User: The target is a universal stress protein: MYKKIIVPVDLSATDKGEKILEKAKALLDPDGEIVLINVVEELPGYMAIDLPVDLIENAIKDAKAKLSDLKTKAGFKGSQEIRSGAPAREIIAAAEEHKADLIIIASHTPDFSNYFIGATADRVVRHAKCSVLVDR

The starting nanobody, numbered sequentially, is: QVKLQESGGGLVQPGGSLRLSCASSVPLFKFVLVGWYRQAPGKQRELVAGILLGSLALYADSVKGRFTISRDDAKNTVFLQMNSLTTEDTAVYYCNAATPRNRRRVDYWGQGTQVTVSS

Predicted structure:
Amino acid sequence: MYKKIIVPVDLSATDKGEKILEKAKALLDPDGEIVLINVVEELPGYMAIDLPVDLIENAIKDAKAKLSDLKTKAGFKGSQEIRSGAPAREIIAAAEEHKADLIIIASHTPDFSNYFIGATADRVVRHAKCSVLVDR
Amino acid sequence: QVKLQESGGGLVQPGGSLRLSCASSVPLFKFVLVGWYRQAPGKQRELVAGILLGSLALYADSVKGRFTISRDDAKNTVFLQMNSLTTEDTAVYYCNAATPRNRRRVDYWGQGTQVTVSS
């Protein structure tokens, strides 16, 4: 089984995050840990031109609360993180920082998270230095 | 060709609730931002709530705690649950989707649905 599993989640679809966490718990050693992460992709200025600056800050606060609630509901040993940047880069960096031996990425459903995580999953599979499970 | 169609508007008493729907002719993952704007008579169009792709729900201060944005990706539909409505929420509500193209923001708009909060 695995000792440290990285689980990136889409906070706009927390029910899918719960299902992936159940799979991660099933693959986890009894003394293993899960690192639950969400990557906030930075918007170019031209995409955010009509958004008030405090709107993004408040949304990030809400995302932290959702991630904490998800961890509490799923009940696992480990931690949670909000990271900012390019999704694949931040997922790989988290795996290296935590010395993870598995990354689990969702790509099974035809939704927006599958589209981004599809491209993200491709880059993670190509560049990660640990095992990658693409959950279908 | 992207098409957005709103439904669920109508007349409601203060304190009441409505649920708006926006059906997209294409999968929602084609967009970076999807959500709702509104325009009251004599006012500028303003953001009400949005979903930043893959991560964040955004809410205007005036609706936070009362409105909830959500989506069903299988149905290509975005929802706005509006609770505790007041007369100040009276407006035409527009579905919006935005994506980058050639370093520019490209917006798609629905036709709008009227929400009227009145005794």

All structures and binding effects here are computed by a model, not measured.

Would L53Y+L58W be preferred over the starting sequence for engaging the target?

Model: No, the starting sequence is predicted to bind better and remains the parent. In CDR2, Tyr53 keeps leucine's contact with target Phe112 and adds Glu41 through Leu43, while Trp58 spreads from target Leu55 onto Leu51 and Pro52. But the binder shifts and loses its framework salt bridges to target Asp10 and Asp62, which may outweigh the extra packing.

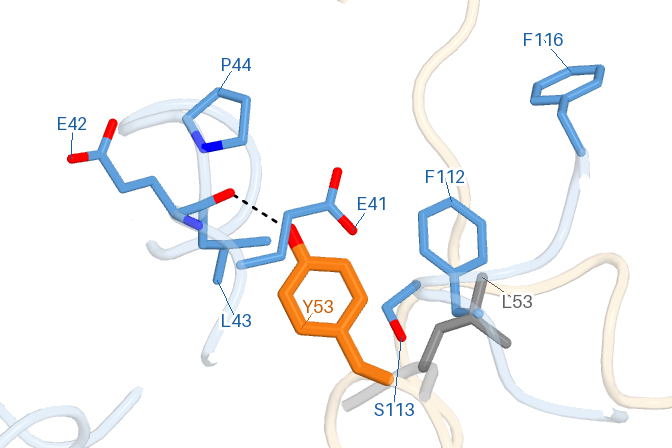
L53Y near target Glu41, Glu42, Leu43 and Phe112, with the old side chain gray, the new one orange and target residues blue. Dashes in these pictures mark polar contacts in a single prediction; the text follows the consensus of the predictions, so the two can differ.

User: Consider L52F+G54D. Does it raise, lower, or preserve binding?

Model: It lowers predicted binding sharply, leaving no reliable pose. In the parent sequence, binder Leu52 rests on target Leu43, and Gly54 lies near target Asp10. Charge repulsion or crowding by the ring could be responsible.

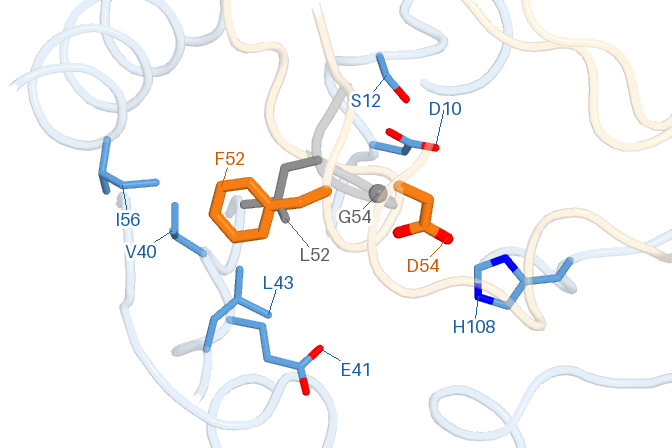
L52F+G54D with target Asp10, Glu41 and Leu43.

User: Imagine a binder differing from the parent sequence only by S55V+R103K. How would its affinity compare?

Model: Its predicted affinity is lower. Binder Val55, like serine, only grazes target Asp10 and the Asn38 strand, and it has no hydroxyl to offer these polar groups. Lys103 in CDR3 settles against target Tyr46, but binder Arg71 loses its salt bridge to target Asp10.

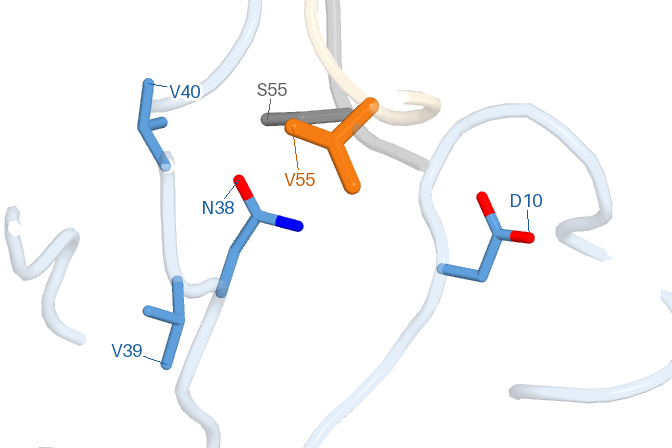
S55V beside target Asp10, Asn38, Val39 and Val40.

User: Should L53G+G54R be considered a gain-of-binding variant?

Model: Yes, it gains predicted binding and becomes the parent sequence. Binder position 53 gives up target Phe112 and just brushes Glu41, while Arg54 reaches target His108, which glycine did not. Glycine may let CDR2 settle, and arginine may suit the acidic surroundings. The Arg71 salt bridge disappears here too, so losing it does not decide an outcome.

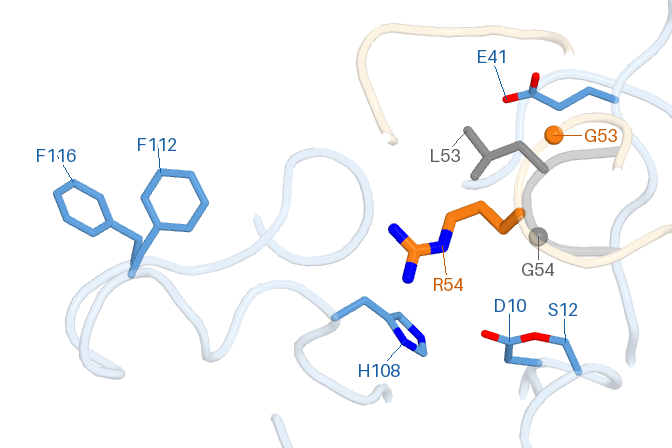
L53G+G54R among target Asp10, Glu41, His108 and Phe112.

User: Does G53Q+R105L compromise recognition of the target?

Model: Yes, predicted recognition is severely compromised, and no dependable pose emerges. Binder Arg105 lies against target Met47 and hydrogen-bonds to its backbone, a bond leucine's side chain cannot make. Glutamine also adds bulk beside target Glu41, so either mutation could be at fault.

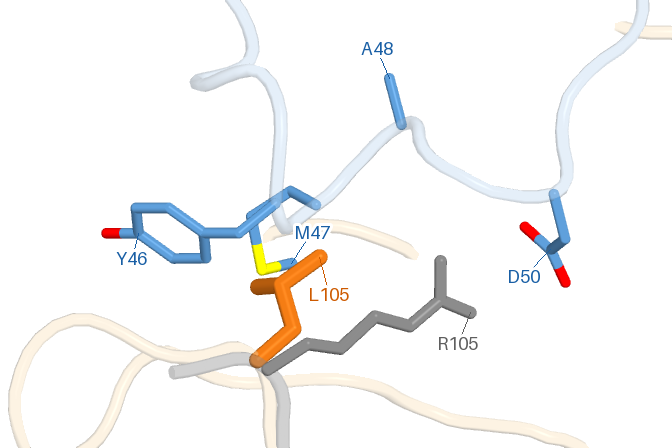
R105L laid onto the earlier pose, near target Tyr46, Met47 and Asp50.

User: Explain briefly how S55T+R103G changes binding.

Model: It leaves predicted binding about as is, so the parent sequence stays. Binder Thr55 keeps a hydroxyl and trades serine's hydrogen bond with target Asn38 for one to the Val39 backbone. Gly103 gives up most of arginine's contact with target Tyr46, which appears dispensable.

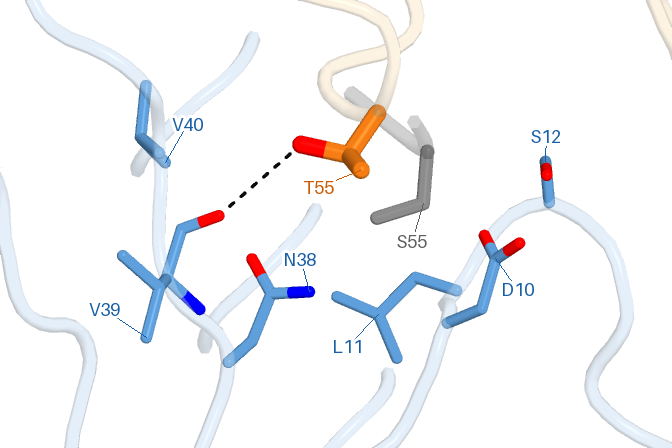
S55T beside target Asp10, Asn38 and Val39.

User: Would R54G+R105P be preferred over the parent sequence?

Model: No, the parent is predicted to bind far better. Binder Gly54 loses target His108. Pro105 touches target Tyr46 but gives up both the packing and the hydrogen bond at Met47, and binder Pro100 leaves Tyr46. With both arginines gone, their shares cannot be separated.

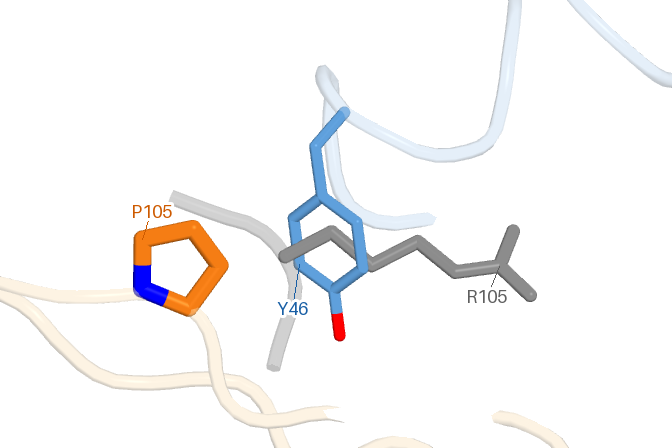
R105P near target Tyr46, with the old binder laid onto the new pose.

User: Consider L56A+R105N. Is binding raised, lowered, or preserved?

Model: It is lowered greatly in the prediction, with no trustworthy pose. Binder Leu56 packs between target Val40 on a strand and Ala59 and Ile60 on a helix, a patch alanine is probably too small to fill. Asparagine is polar but may be too short to replace Arg105 at target Met47.

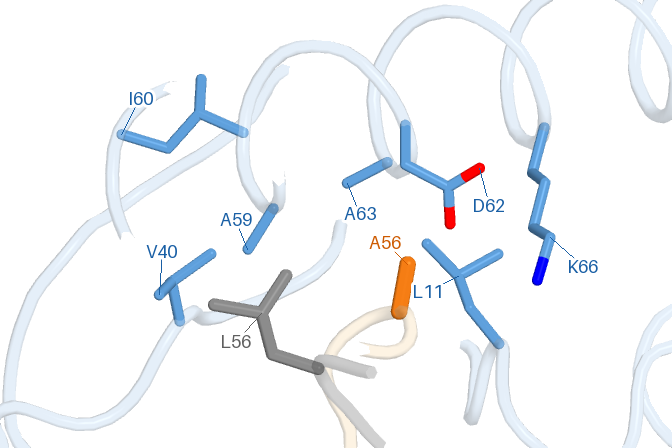
L56A facing target Val40, Ala59 and Ile60.

User: Suppose the only differences from the parent sequence are L33Y+L56N. How would affinity compare?

Model: Modelled affinity is lower. In CDR1, Tyr33 packs against target Leu51, whereas leucine only skims Leu43 and Met47. Binder Asn56 keeps target Val40 but loses Ala59 and Ile60, suggesting that a polar amide suits this greasy patch poorly despite its leucine-like size.

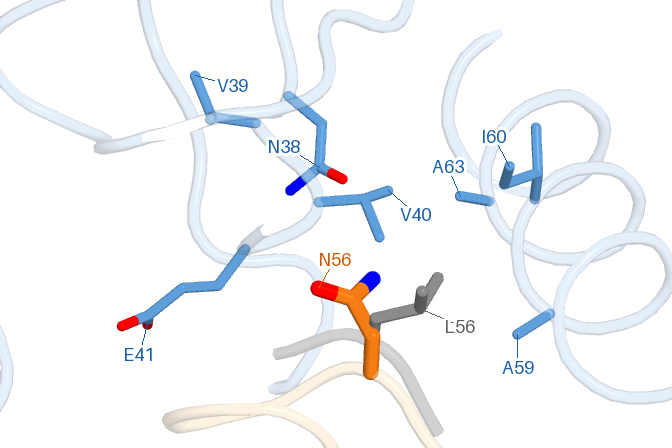
L56N near target Val40, Ala59 and Ile60.

User: Does L33A+R104V count as a gain-of-binding variant?

Model: No, it loses predicted binding. Binder Ala33 drops leucine's light contact with target Leu43 and Met47, and Val104 is as marginal at target Tyr46 as arginine. Binder Leu58 leaves target Leu55, while Leu52 gains target Leu51. These small changes do not clearly explain the loss.

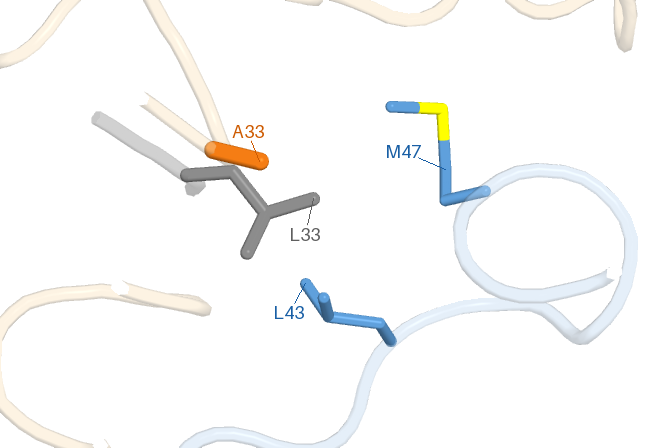
L33A near target Leu43 and Met47.

User: Does F29L+R105F compromise recognition?

Model: Yes, badly, according to the prediction, which finds no convincing pose. Binder Phe29 has no stable target contact to lose, so suspicion falls on removing the hydrogen bond from Arg105 to target Met47. Every replacement of Arg105 so far fares very poorly, though always alongside another mutation.

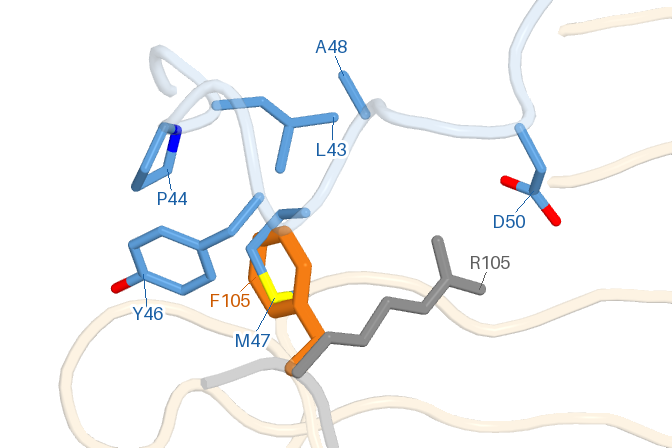
R105F laid onto the earlier pose, beside target Tyr46, Met47 and Asp50.

User: How does V32P+S55T change binding?

Model: It boosts predicted binding and becomes the parent sequence. Binder position 32 moves from target Met47 to Leu43, and neighboring Leu33 takes over Met47. Thr55 again bonds to the target Val39 backbone, and binder Leu52 gains target Leu51 and Ile56. S55T was neutral with R103G, hinting that proline helps by shaping CDR1, but it is not tested alone.

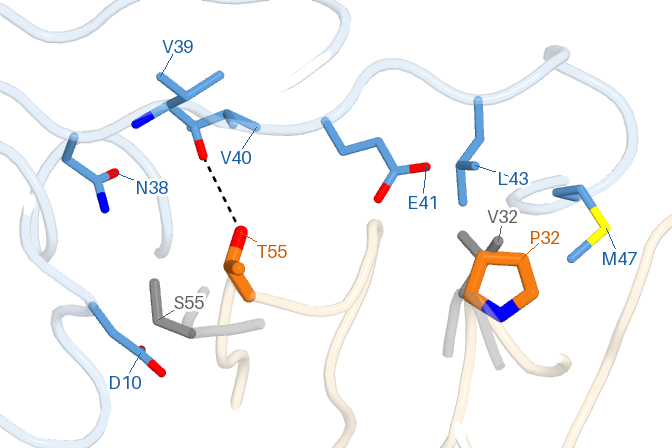
V32P+S55T with target Asn38, Val39, Leu43 and Met47.

User: Would L56F+Y59L be favored over the parent sequence?

Model: No, the parent is expected to bind much better. Binder Phe56 leaves target Val40 and Ile60 to lie along the helix at Leu55, Asn58, Ala59 and Asp62, while Leu59 loses tyrosine's faint contact with target Leu55. The pose shifts, undoing the recent gains at binder Leu33 and Leu52. The ring may be too large for leucine's place.

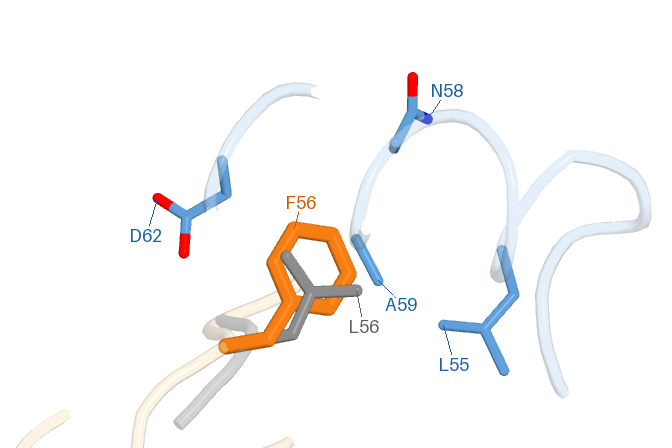
L56F against target Leu55, Asn58, Ala59 and Asp62, with the old binder laid onto the new pose.

User: Consider A57P+R104E. Does it raise, lower, or preserve binding?

Model: It raises predicted binding and becomes the parent sequence. Binder Ala57 only grazes target Ala59, but Pro57 packs against target Leu11 and Ser12. The backbones of binder Gly53 and Arg54 now hydrogen-bond to target Glu41 and Ser12, respectively. Glu104 stays peripheral at target Tyr46, so proline bracing CDR2 is plausible, although the charge reversal could contribute.

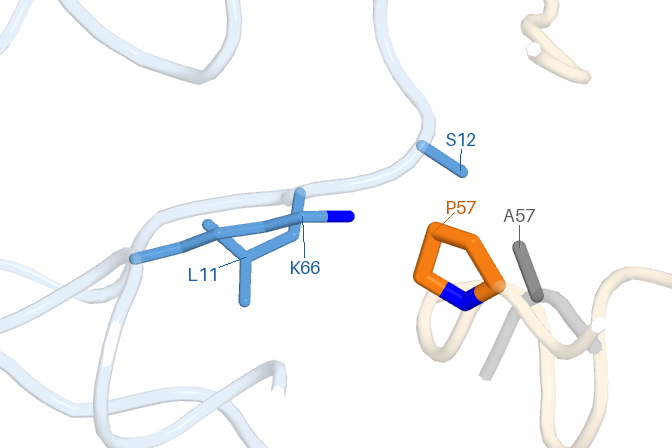
A57P beside target Leu11 and Ser12.

User: Imagine the parent sequence with only K30S+R103G added. How would its affinity compare?

Model: Predicted affinity is roughly unchanged, and the parent stays. Binder position 30 has no lasting target contact as lysine or serine, and position 103 only brushes target Tyr46 either way. Neither positive charge seems needed.

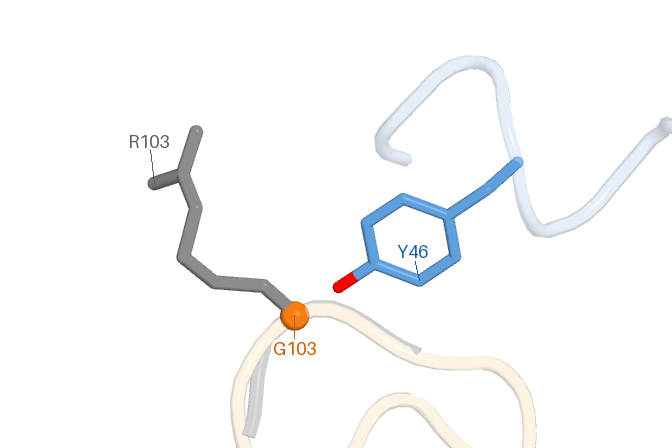
R103G near target Tyr46.

User: Should P27S+R54S be considered a gain-of-binding variant?

Model: No, it loses binding in the model. Binder position 27 stays clear of the target, but Ser54 gives up arginine's salt bridge with target Glu41 and backbone bond to Ser12. Binder Gly53 and Thr55 also lose hydrogen bonds to target Glu41 and Asn38, respectively, so Arg54 may support its neighbors.

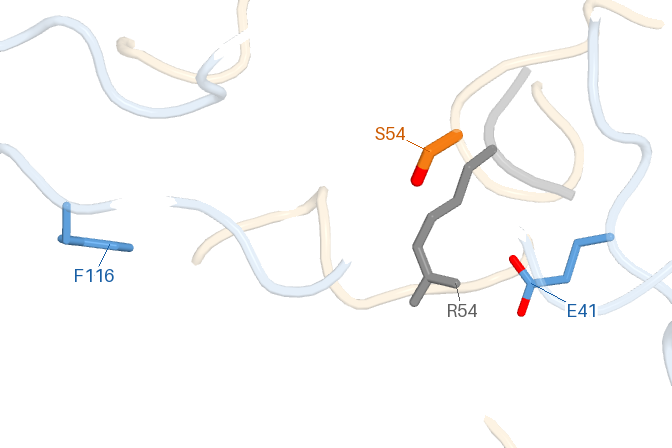
R54S near target Glu41 and Phe116.

User: Does K30M+G53L compromise recognition of the target?

Model: Yes, predicted recognition suffers greatly. Binder Met30, like lysine, makes no stable contact. Leu53 packs against target Glu41 and Leu43, but glycine's backbone bond to Glu41 is gone, and binder Leu52 leaves target Ile56. A side chain here seems to obstruct close backbone approach, which also fits the tyrosine and glutamine results.

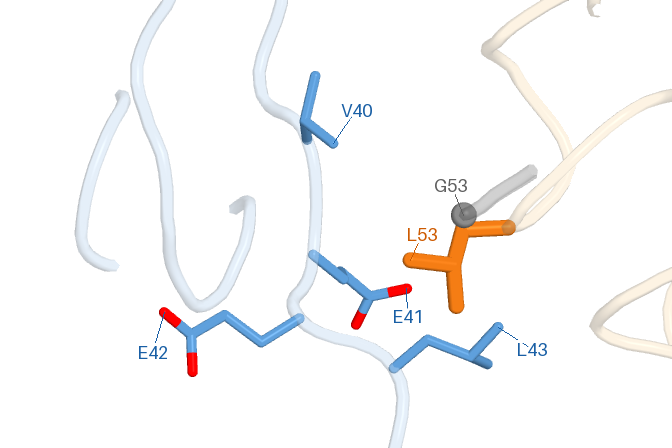
G53L against target Glu41 and Leu43.

User: Explain briefly how F29T+P57F changes binding.

Model: It erodes predicted binding heavily. Binder position 29 remains off the target, and Phe57 touches target Leu11 and Ser12 as proline does. Yet binder Ile51 loses target Ser12, and Gly53 loses its bond to target Glu41. Proline may matter for loop shape, though Thr29 could also disturb CDR1.

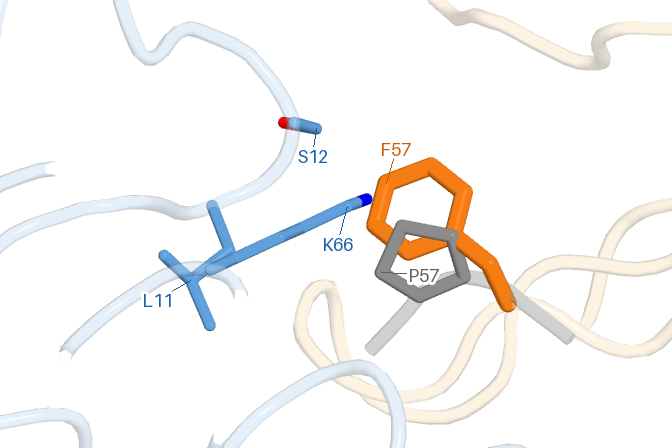
P57F beside target Leu11 and Ser12.

User: Which design is best overall, and what does this target want from a binder?

Model: The best carries V32P+L53G+G54R+S55T+A57P+R104E and is predicted to bind far better than the start, with a confidently modelled interface: QVKLQESGGGLVQPGGSLRLSCASSVPLFKFPLVGWYRQAPGKQRELVAGILGRTLPLYADSVKGRFTISRDDAKNTVFLQMNSLTTEDTAVYYCNAATPRNRERVDYWGQGTQVTVSS

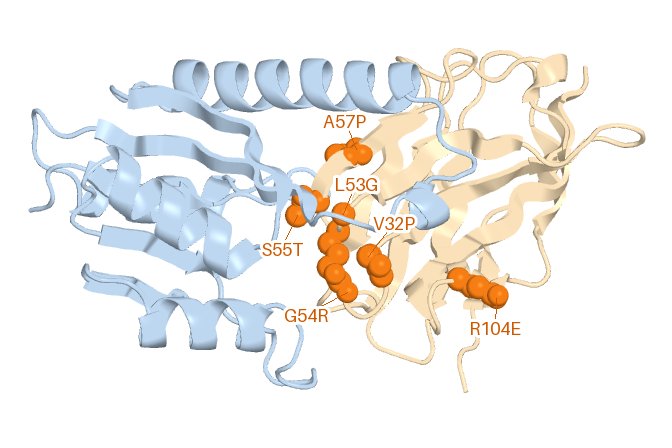
The final complex, with the target pale blue, the binder pale orange and side chains that differ from the start as orange spheres.

The predictions favor a CDR2 that fits closely against the target's Asp10 loop and Asn38 strand. That means glycine at binder position 53 for backbone bonding to target Glu41, arginine at 54 to pair with the same glutamate, a small hydroxyl side chain at 55, and proline at 57 against target Leu11 and Ser12. Position 56 favors a medium aliphatic side chain, leucine, on target Val40, Ala59 and Ile60.

Nearby, binder Pro32, Leu33, Leu52, Leu58 and Pro100 cover the hydrophobic stretch from target Leu43 to Ile56. Binder Arg105 holds target Met47 and Asp50, while framework Tyr37, Lys64 and Arg71 meet target Asp50, Asp62 and Asp10, respectively. Binder positions 30 and 103 appear tolerant.

Since the mutations come in pairs, these preferences are inferences. The predictions argue against bulk at binder position 53, replacing Arg54 or Arg105, smaller, polar or aromatic residues at 56, and large rings in CDR2 that add contacts at the cost of the surrounding fit.